The target is an aminopeptidase from Bacilli, possibly a single domain of it: MTLANFQENLAKYAKILVTNGINVQPGQTVFLNIDVEQAALARLIVKEAYAADAQEVIVQWTDEPVQQQQLLHTWPERLESVPDYKLAEMDYFLDQKVSYLHILSSNPDALMNIPADRLAKFVQTTAKISQPLMAAAQSKKICWTMAAAAGQAWAQKVFPQAKDEEEAT

The starting design is a 72-residue minibinder: SLDEAIDKAAEYIKRQMELNYGSFDAFFTDKELKKQLRDSAKLIAKVLGLDDSEDTLAEILAQYFIVTPNNN

Computed backbone of the complex, before any changes:
Amino acid sequence: MTLANFQENLAKYAKILVTNGINVQPGQTVFLNIDVEQAALARLIVKEAYAADAQEVIVQWTDEPVQQQQLLHTWPERLESVPDYKLAEMDYFLDQKVSYLHILSSNPDALMNIPADRLAKFVQTTAKISQPLMAAAQSKKICWTMAAAAGQAWAQKVFPQAKDEEEAT
Amino acid sequence: SLDEAIDKAAEYIKRQMELNYGSFDAFFTDKELKKQLRDSAKLIAKVLGLDDSEDTLAEILAQYFIVTPNNN
């Protein structure tokens, strides 16, 4: 059996994420961070979370091409900005004790064309906004899992067929 | 090789942690991350009814892994 059939088992992967990943329990609020490239997986995760009797599933969508335009062109002071609505969103996630699932799918080279100073501003601001949620995860007050669902370009660029480099005899 | 696939997945996660959360070291050690990557590949192989040969685990890690940030 080849890994080409793995995509046919995407629903099983979603179930692993909901059970073994964040272990959704009845009444939990789920926070899913996922790129639109992985929308099929997102739909399956949402279905599995509600099948586990989650009270709410909050989906935060990203789109890698949109993010590139934002990082290239957003005015510098806005890259540094921590607006109140983003802080209020984090407060809500903490109040709900969300189970946080972050699906990683970005191309490893996606940000190589972003000027370093702009990327540093984005990273520093994003970390500042997310710090209360990350602190809660580190202290085990919430569950936090990261998982990969690589797109085609990601898989071919980062992981060429490993069999040729190491014999599995 | 499996070790090479684990190293590449770990490098990817380190970059993503720094980009999205501002630090890798606050959340993982290298040793713990690599252990989780291997365990994740075995779990995924088991649930999908695949063997756990190193080629299979490396192919899984090319697309899929599950890790949980821990305290340092």

All structures and binding outcomes here are computed predictions, not measurements.

The binder has three helices and a C-terminal strand. On its first helix, Tyr21 hydrogen-bonds to target Tyr100 and His102 and nestles against target Met134, Trp144 and Met146. Its second helix lies along the target's N-terminal helix, while its strand pairs with the backbone of target Met146 and Ala148.

## Design 1: K8E/M17L

With K8E/M17L in place, the binder is predicted to bind worse than the starting design. Binder position 8 has no lasting contact in either form, and Leu17 meets target Trp144 and Met146 just as methionine does. Branched leucine may fit less comfortably, but the contacts do not explain the loss. Neither edit is kept.

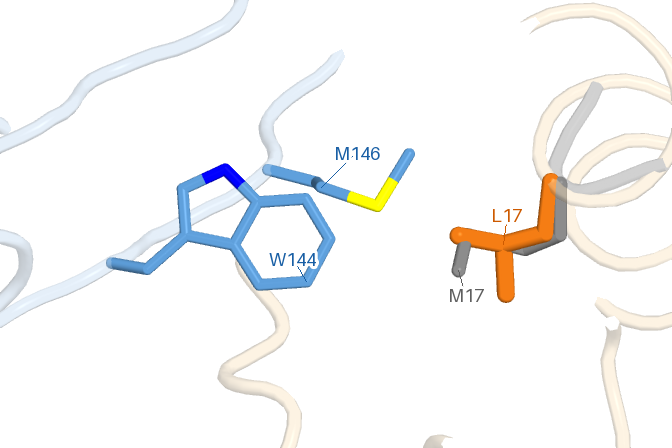
M17L beside target Trp144 and Met146, with the old side chain gray, the new one orange and target residues blue. Only one of the repeated predictions is pictured each time, with dashes for its possible hydrogen bonds; a bond that most other predictions lack is treated as absent in the text.

## Design 2: L50K/A62Y

Variant L50K/A62Y is modelled as roughly equivalent to the starting design. In the binder's third helix, Tyr62 rests against target Phe159, replacing a backbone hydrogen bond to target Trp154, perhaps an even trade. Binder loop position 50 remains disengaged. The starting design stands.

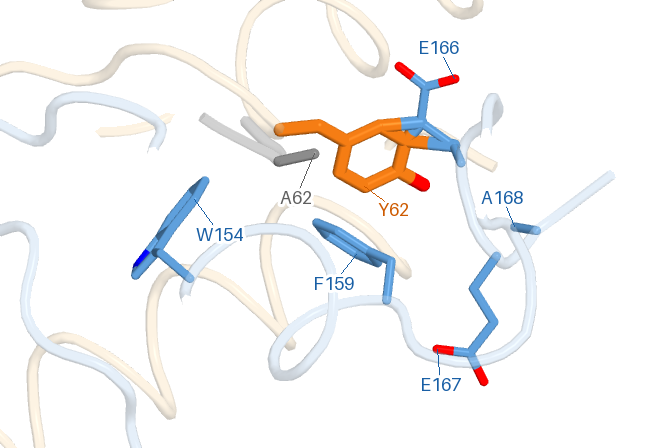
A62Y with target Trp154, Phe159 and Glu166.

## Design 3: L48F/A62D

For L48F/A62D, the predicted outcome is a gain of affinity. In the binder's second helix, Leu48 touches target Asn9 and Lys12, whereas Phe48 touches Asn9 and Tyr13. Binder Ile44 also reaches that tyrosine, while Asp62 gives up the backbone bond to target Trp154. Aromatic packing between the helices is a likely benefit, though neither edit is tested alone. Both carry forward.

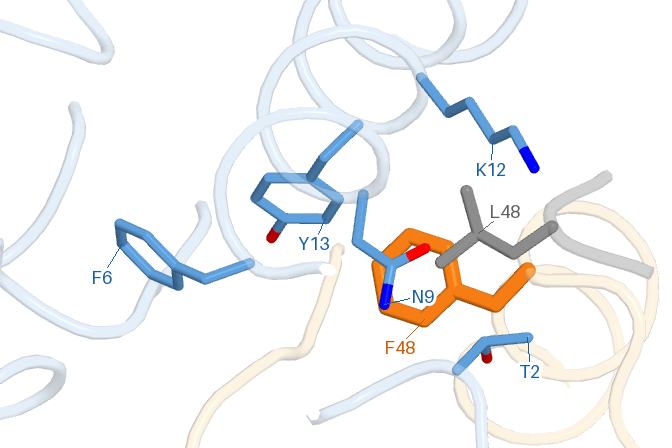
L48F with target Phe6, Asn9, Lys12 and Tyr13.

## Design 4: T68Y/P69Y

With T68Y/P69Y, the binder is expected to bind far worse than the best design so far. On the strand, Tyr68 leans on target Thr145, which threonine only grazes. Tyr69 keeps proline's contact with target Trp144, bonds to its backbone, and exchanges target Met146 for Ala137 and Gln138. Despite the new contacts, adjacent large rings may be hard to accommodate. Both edits are dropped.

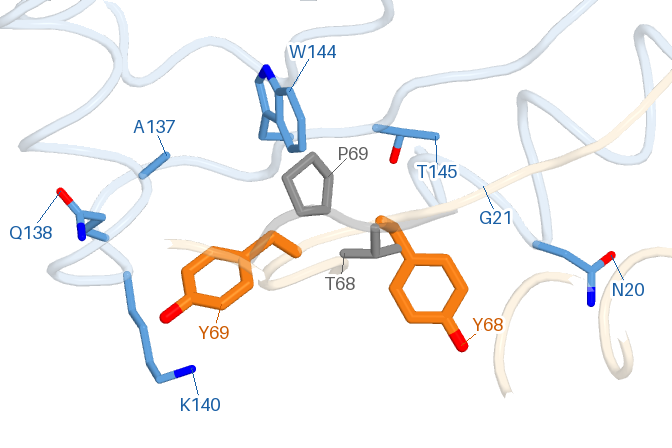
T68Y/P69Y near target Ala137, Gln138, Trp144 and Thr145, with the old binder laid onto the new pose.

## Design 5: L50M/F65V

Variant L50M/F65V is computed to bind about as well as the best design so far. Val65 loses phenylalanine's packing against target Leu104, Ala147 and Ala148 but retains the backbone bonds to target Tyr13 and Ala148, suggesting that the main chain matters most at this strand position. Binder Met50 makes no lasting contact. Neither edit is retained.

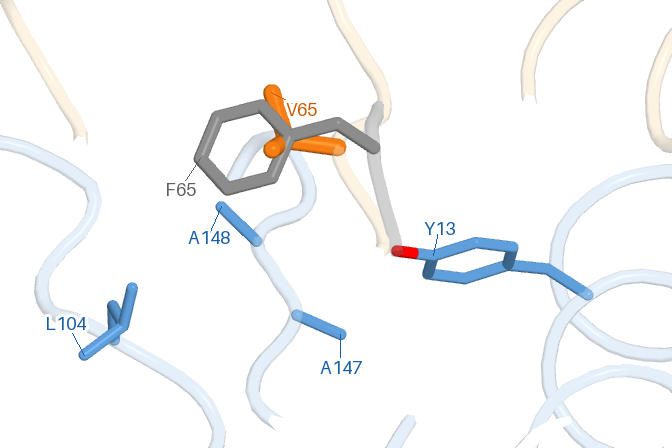
F65V with target Tyr13, Leu104, Ala147 and Ala148.

## Design 6: E18D/V47S

For E18D/V47S, the prediction is essentially unchanged affinity. Either acid at binder position 18 only brushes target Val123. In the second helix, Ser47 still touches target Ile16 but lacks valine's contact with target Lys12, which appears dispensable. The edits are set aside.

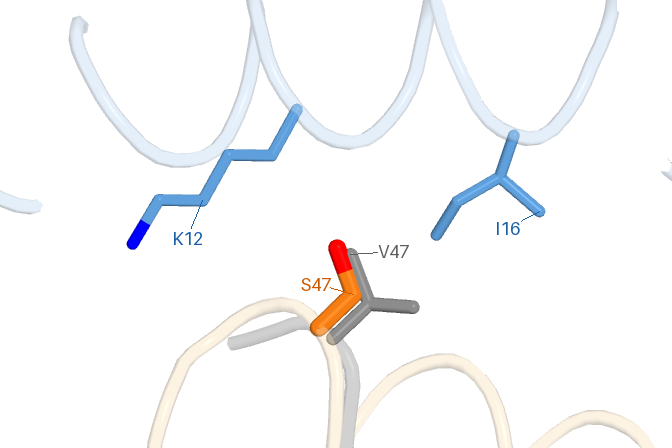
V47S with target Lys12 and Ile16.

## Design 7: Y21L/V67L

With Y21L/V67L in place, predicted binding weakens. Leu21 still meets target Met134 and Trp144, but loses tyrosine's hydrogen bonds to target Tyr100 and His102 and its contact with Met146. Binder Leu67 keeps the backbone pairing with target Met146 without valine's side-chain packing. Either loss could contribute, and both edits are discarded.

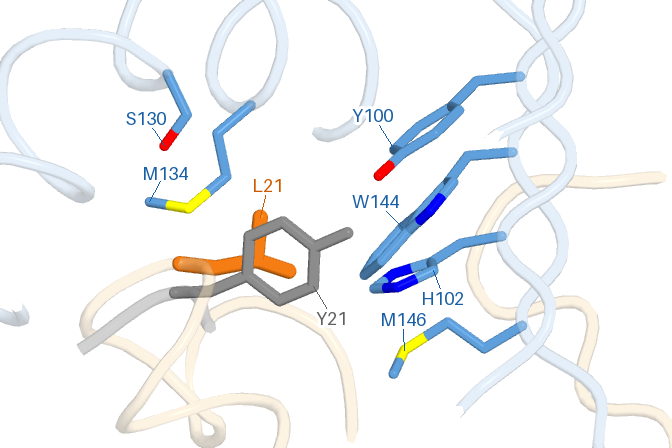
Y21L with target Tyr100, His102, Met134 and Trp144.

## Design 8: F27R/L50F

Variant F27R/L50F is modelled as a weaker binder. From the loop after the first helix, Phe27 covers target Met134, Gln138 and Trp144, while Arg27 reaches only Met134. A charged, flexible side chain probably suits this largely nonpolar patch less well. Binder Phe50 finds no steady partner. Neither edit is kept.

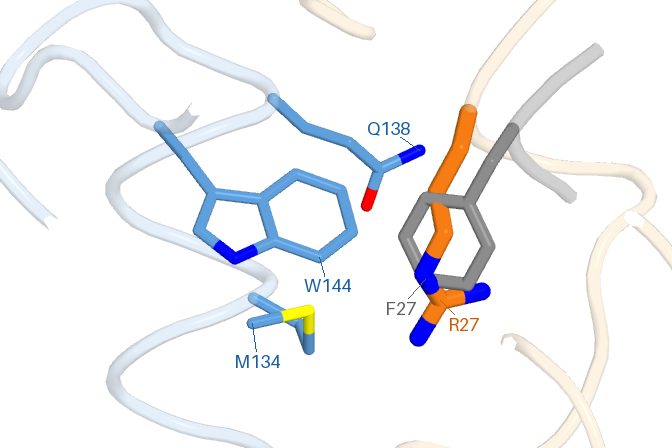
F27R with target Met134, Gln138 and Trp144.

## Design 9: I13V/P69L

For I13V/P69L, the predicted outcome is higher affinity. Leu69 sits against target Ala137 and Trp144, and its backbone bonds to target Lys140 and Trp144. Neighbouring binder Thr68 also gains a bond to the Trp144 backbone. Unlike proline, leucine has a backbone NH and readily adopts an extended shape, which may improve strand pairing. Binder position 13 only skims the target before and after, though an indirect contribution remains possible. Both edits carry forward, joining L48F/A62D.

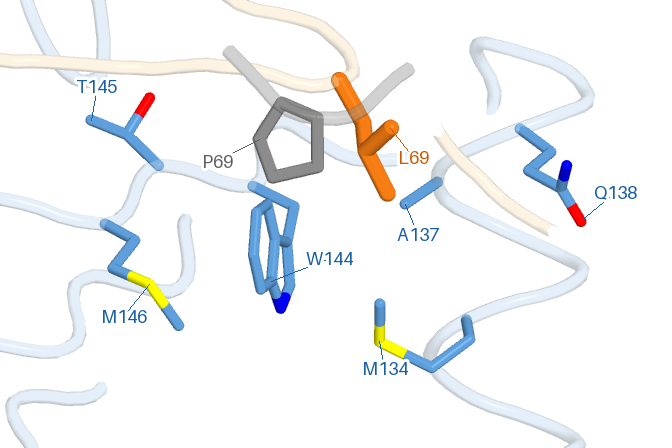
P69L with target Ala137, Trp144, Thr145 and Met146.

## Design 10: L50I/L69Y

With L50I/L69Y, the binder is predicted to bind far worse than the best design so far. Binder position 50 stays disengaged. Tyr69 still pairs with target Trp144 and now reaches target Gln138, but its bond to target Lys140 disappears, as does binder Ala26's bond to Gln138. As in design 4, the ring may crowd this site. The edits are dropped.

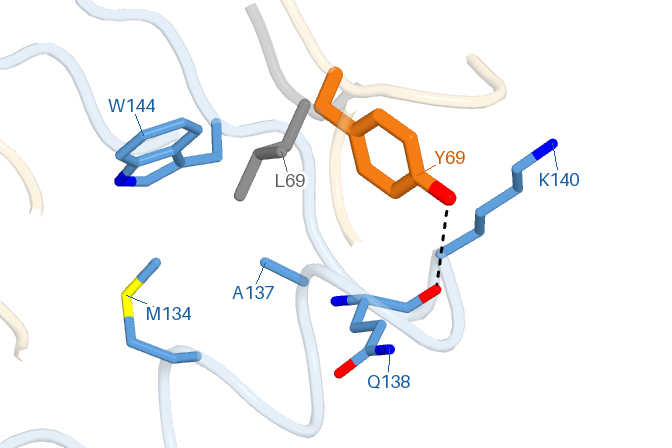
L69Y with target Ala137, Gln138, Lys140 and Trp144.

## Design 11: Y21Q/N71L

Variant Y21Q/N71L is modelled as a severely compromised binder. Gln21 touches target Met134 and Trp144 but, although polar, does not reproduce tyrosine's bonds to target Tyr100 and His102, perhaps for lack of reach and rigidity. In the binder's tail, Leu71 forfeits asparagine's hydrogen bond to the backbone of target Asn20. Neither edit is retained.

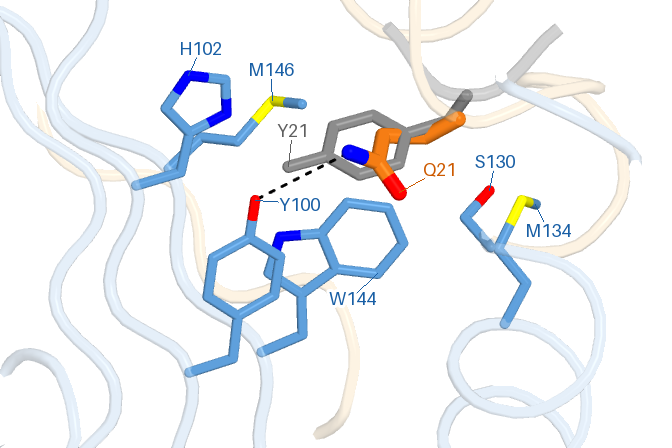
Y21Q with target Tyr100, His102, Met134 and Trp144.

## Design 12: F65I/L69F

For F65I/L69F, the prediction is a large loss of affinity. Ile65 keeps its backbone bonds but sheds side-chain packing, much like the tolerated valine in design 5. Phe69 holds on to target Trp144 while losing target Ala137 and Lys140, and binder Tyr21 loses its bond to target Tyr100. Suspicion again falls on a ring at position 69, though its effect is not isolated. Both edits are discarded.

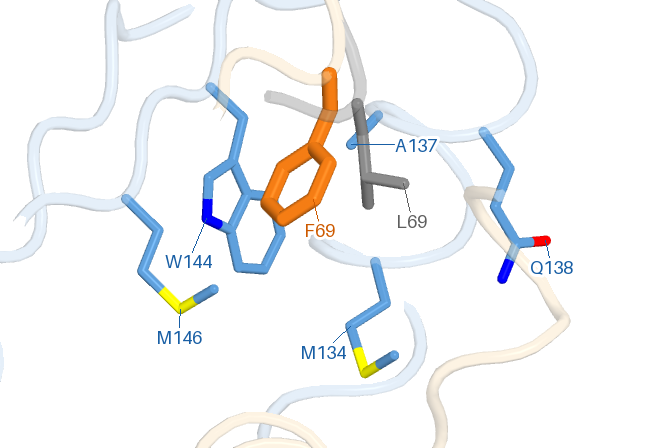
L69F with target Met134, Ala137, Gln138 and Trp144.

## Design 13: N20Q/Q63W

With N20Q/Q63W in place, the binder is expected to bind worse. Binder Gln20 touches target His102 as asparagine does. In the third helix, Trp63 stays with target Ala150 but lacks glutamine's backbone bond to target Ala149 and its contact with target Trp154. The bulky indole may disturb the approach to the strand. The edits are set aside.

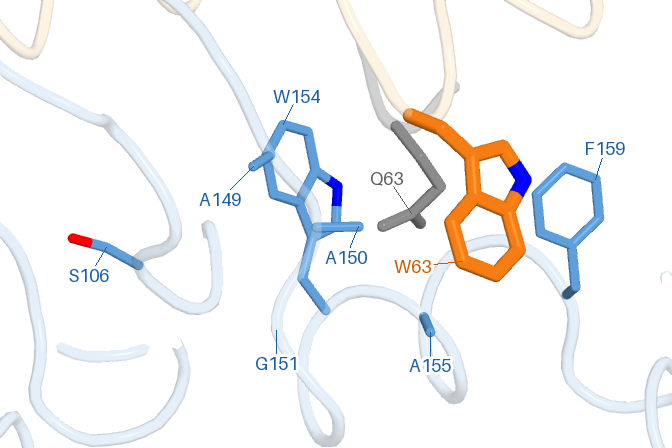
Q63W with target Ala149, Ala150 and Trp154.

## Design 14: Y21R/V47I

Variant Y21R/V47I is computed to be a much weaker binder. Ile47 preserves valine's contacts with target Lys12 and Ile16. Arg21 retains only target Met134 and Trp144, with no bonds to target Tyr100 or His102. Losing those bonds and placing a charge among nonpolar side chains is the likelier cause. Neither edit is kept.

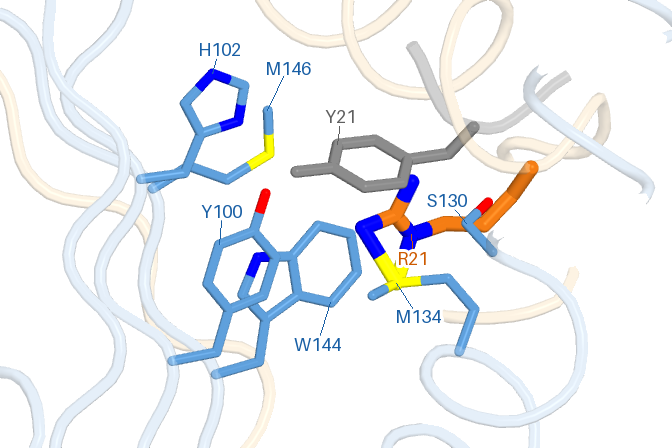
Y21R with target Tyr100, His102, Met134 and Trp144.

## Design 15: T68L/N70W

For T68L/N70W, predicted affinity falls steeply. Binder Thr68 hydrogen-bonds to target Thr145 and the Trp144 backbone, and binder Asn70 to the backbone of target Ile142. The replacements lose these side-chain bonds, and the pose shifts: Leu68 pairs with target Met146, while Trp70 lies against target Ala137, Gln138 and Trp144. The strand appears to slip out of register. Both edits are dropped.

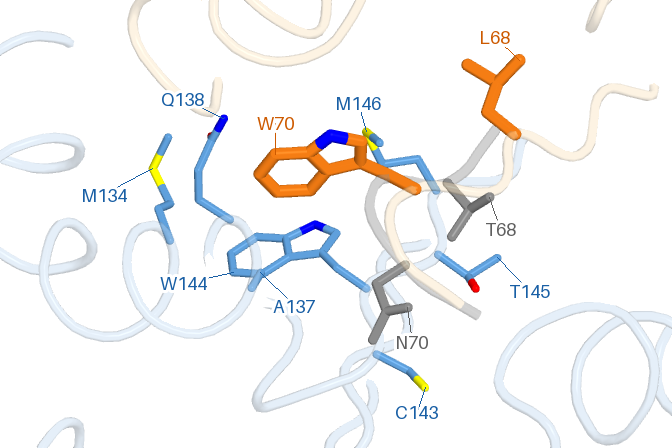
T68L/N70W near target Ala137, Gln138, Trp144 and Met146, with the old binder laid onto the new pose.

## What the predictions favor

The best design overall is design 9, which carries I13V/L48F/A62D/P69L. It has a confidently modelled interface and is predicted to bind far better than the start.

Its sequence is: SLDEAIDKAAEYVKRQMELNYGSFDAFFTDKELKKQLRDSAKLIAKVFGLDDSEDTLAEILDQYFIVTLNNN

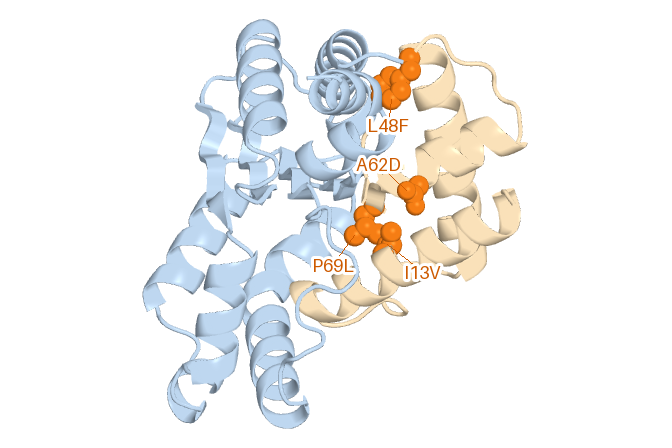
The final complex, with the target pale blue, the binder pale orange and side chains that differ from the start as orange spheres.

The predictions favor tyrosine at binder position 21, combining a ring for the target's Met134, Trp144 and Met146 patch with a hydroxyl for Tyr100 and His102. They also favor a strand paired along target Trp144 to Ala148, with binder Leu69 between small polar Thr68 and Asn70. Binder Phe48 against target Tyr13, along with binder Met17, Phe27 and Gln63, completes the preferred surface. Because edits come in pairs, these individual preferences are inferences.

Binder positions 18, 47, 50, 62 and 65 appear to tolerate some change. The changes to avoid are leucine, glutamine or arginine at 21, arginine at 27, aromatic rings at 69, and bulky replacements at 63, 68 and 70.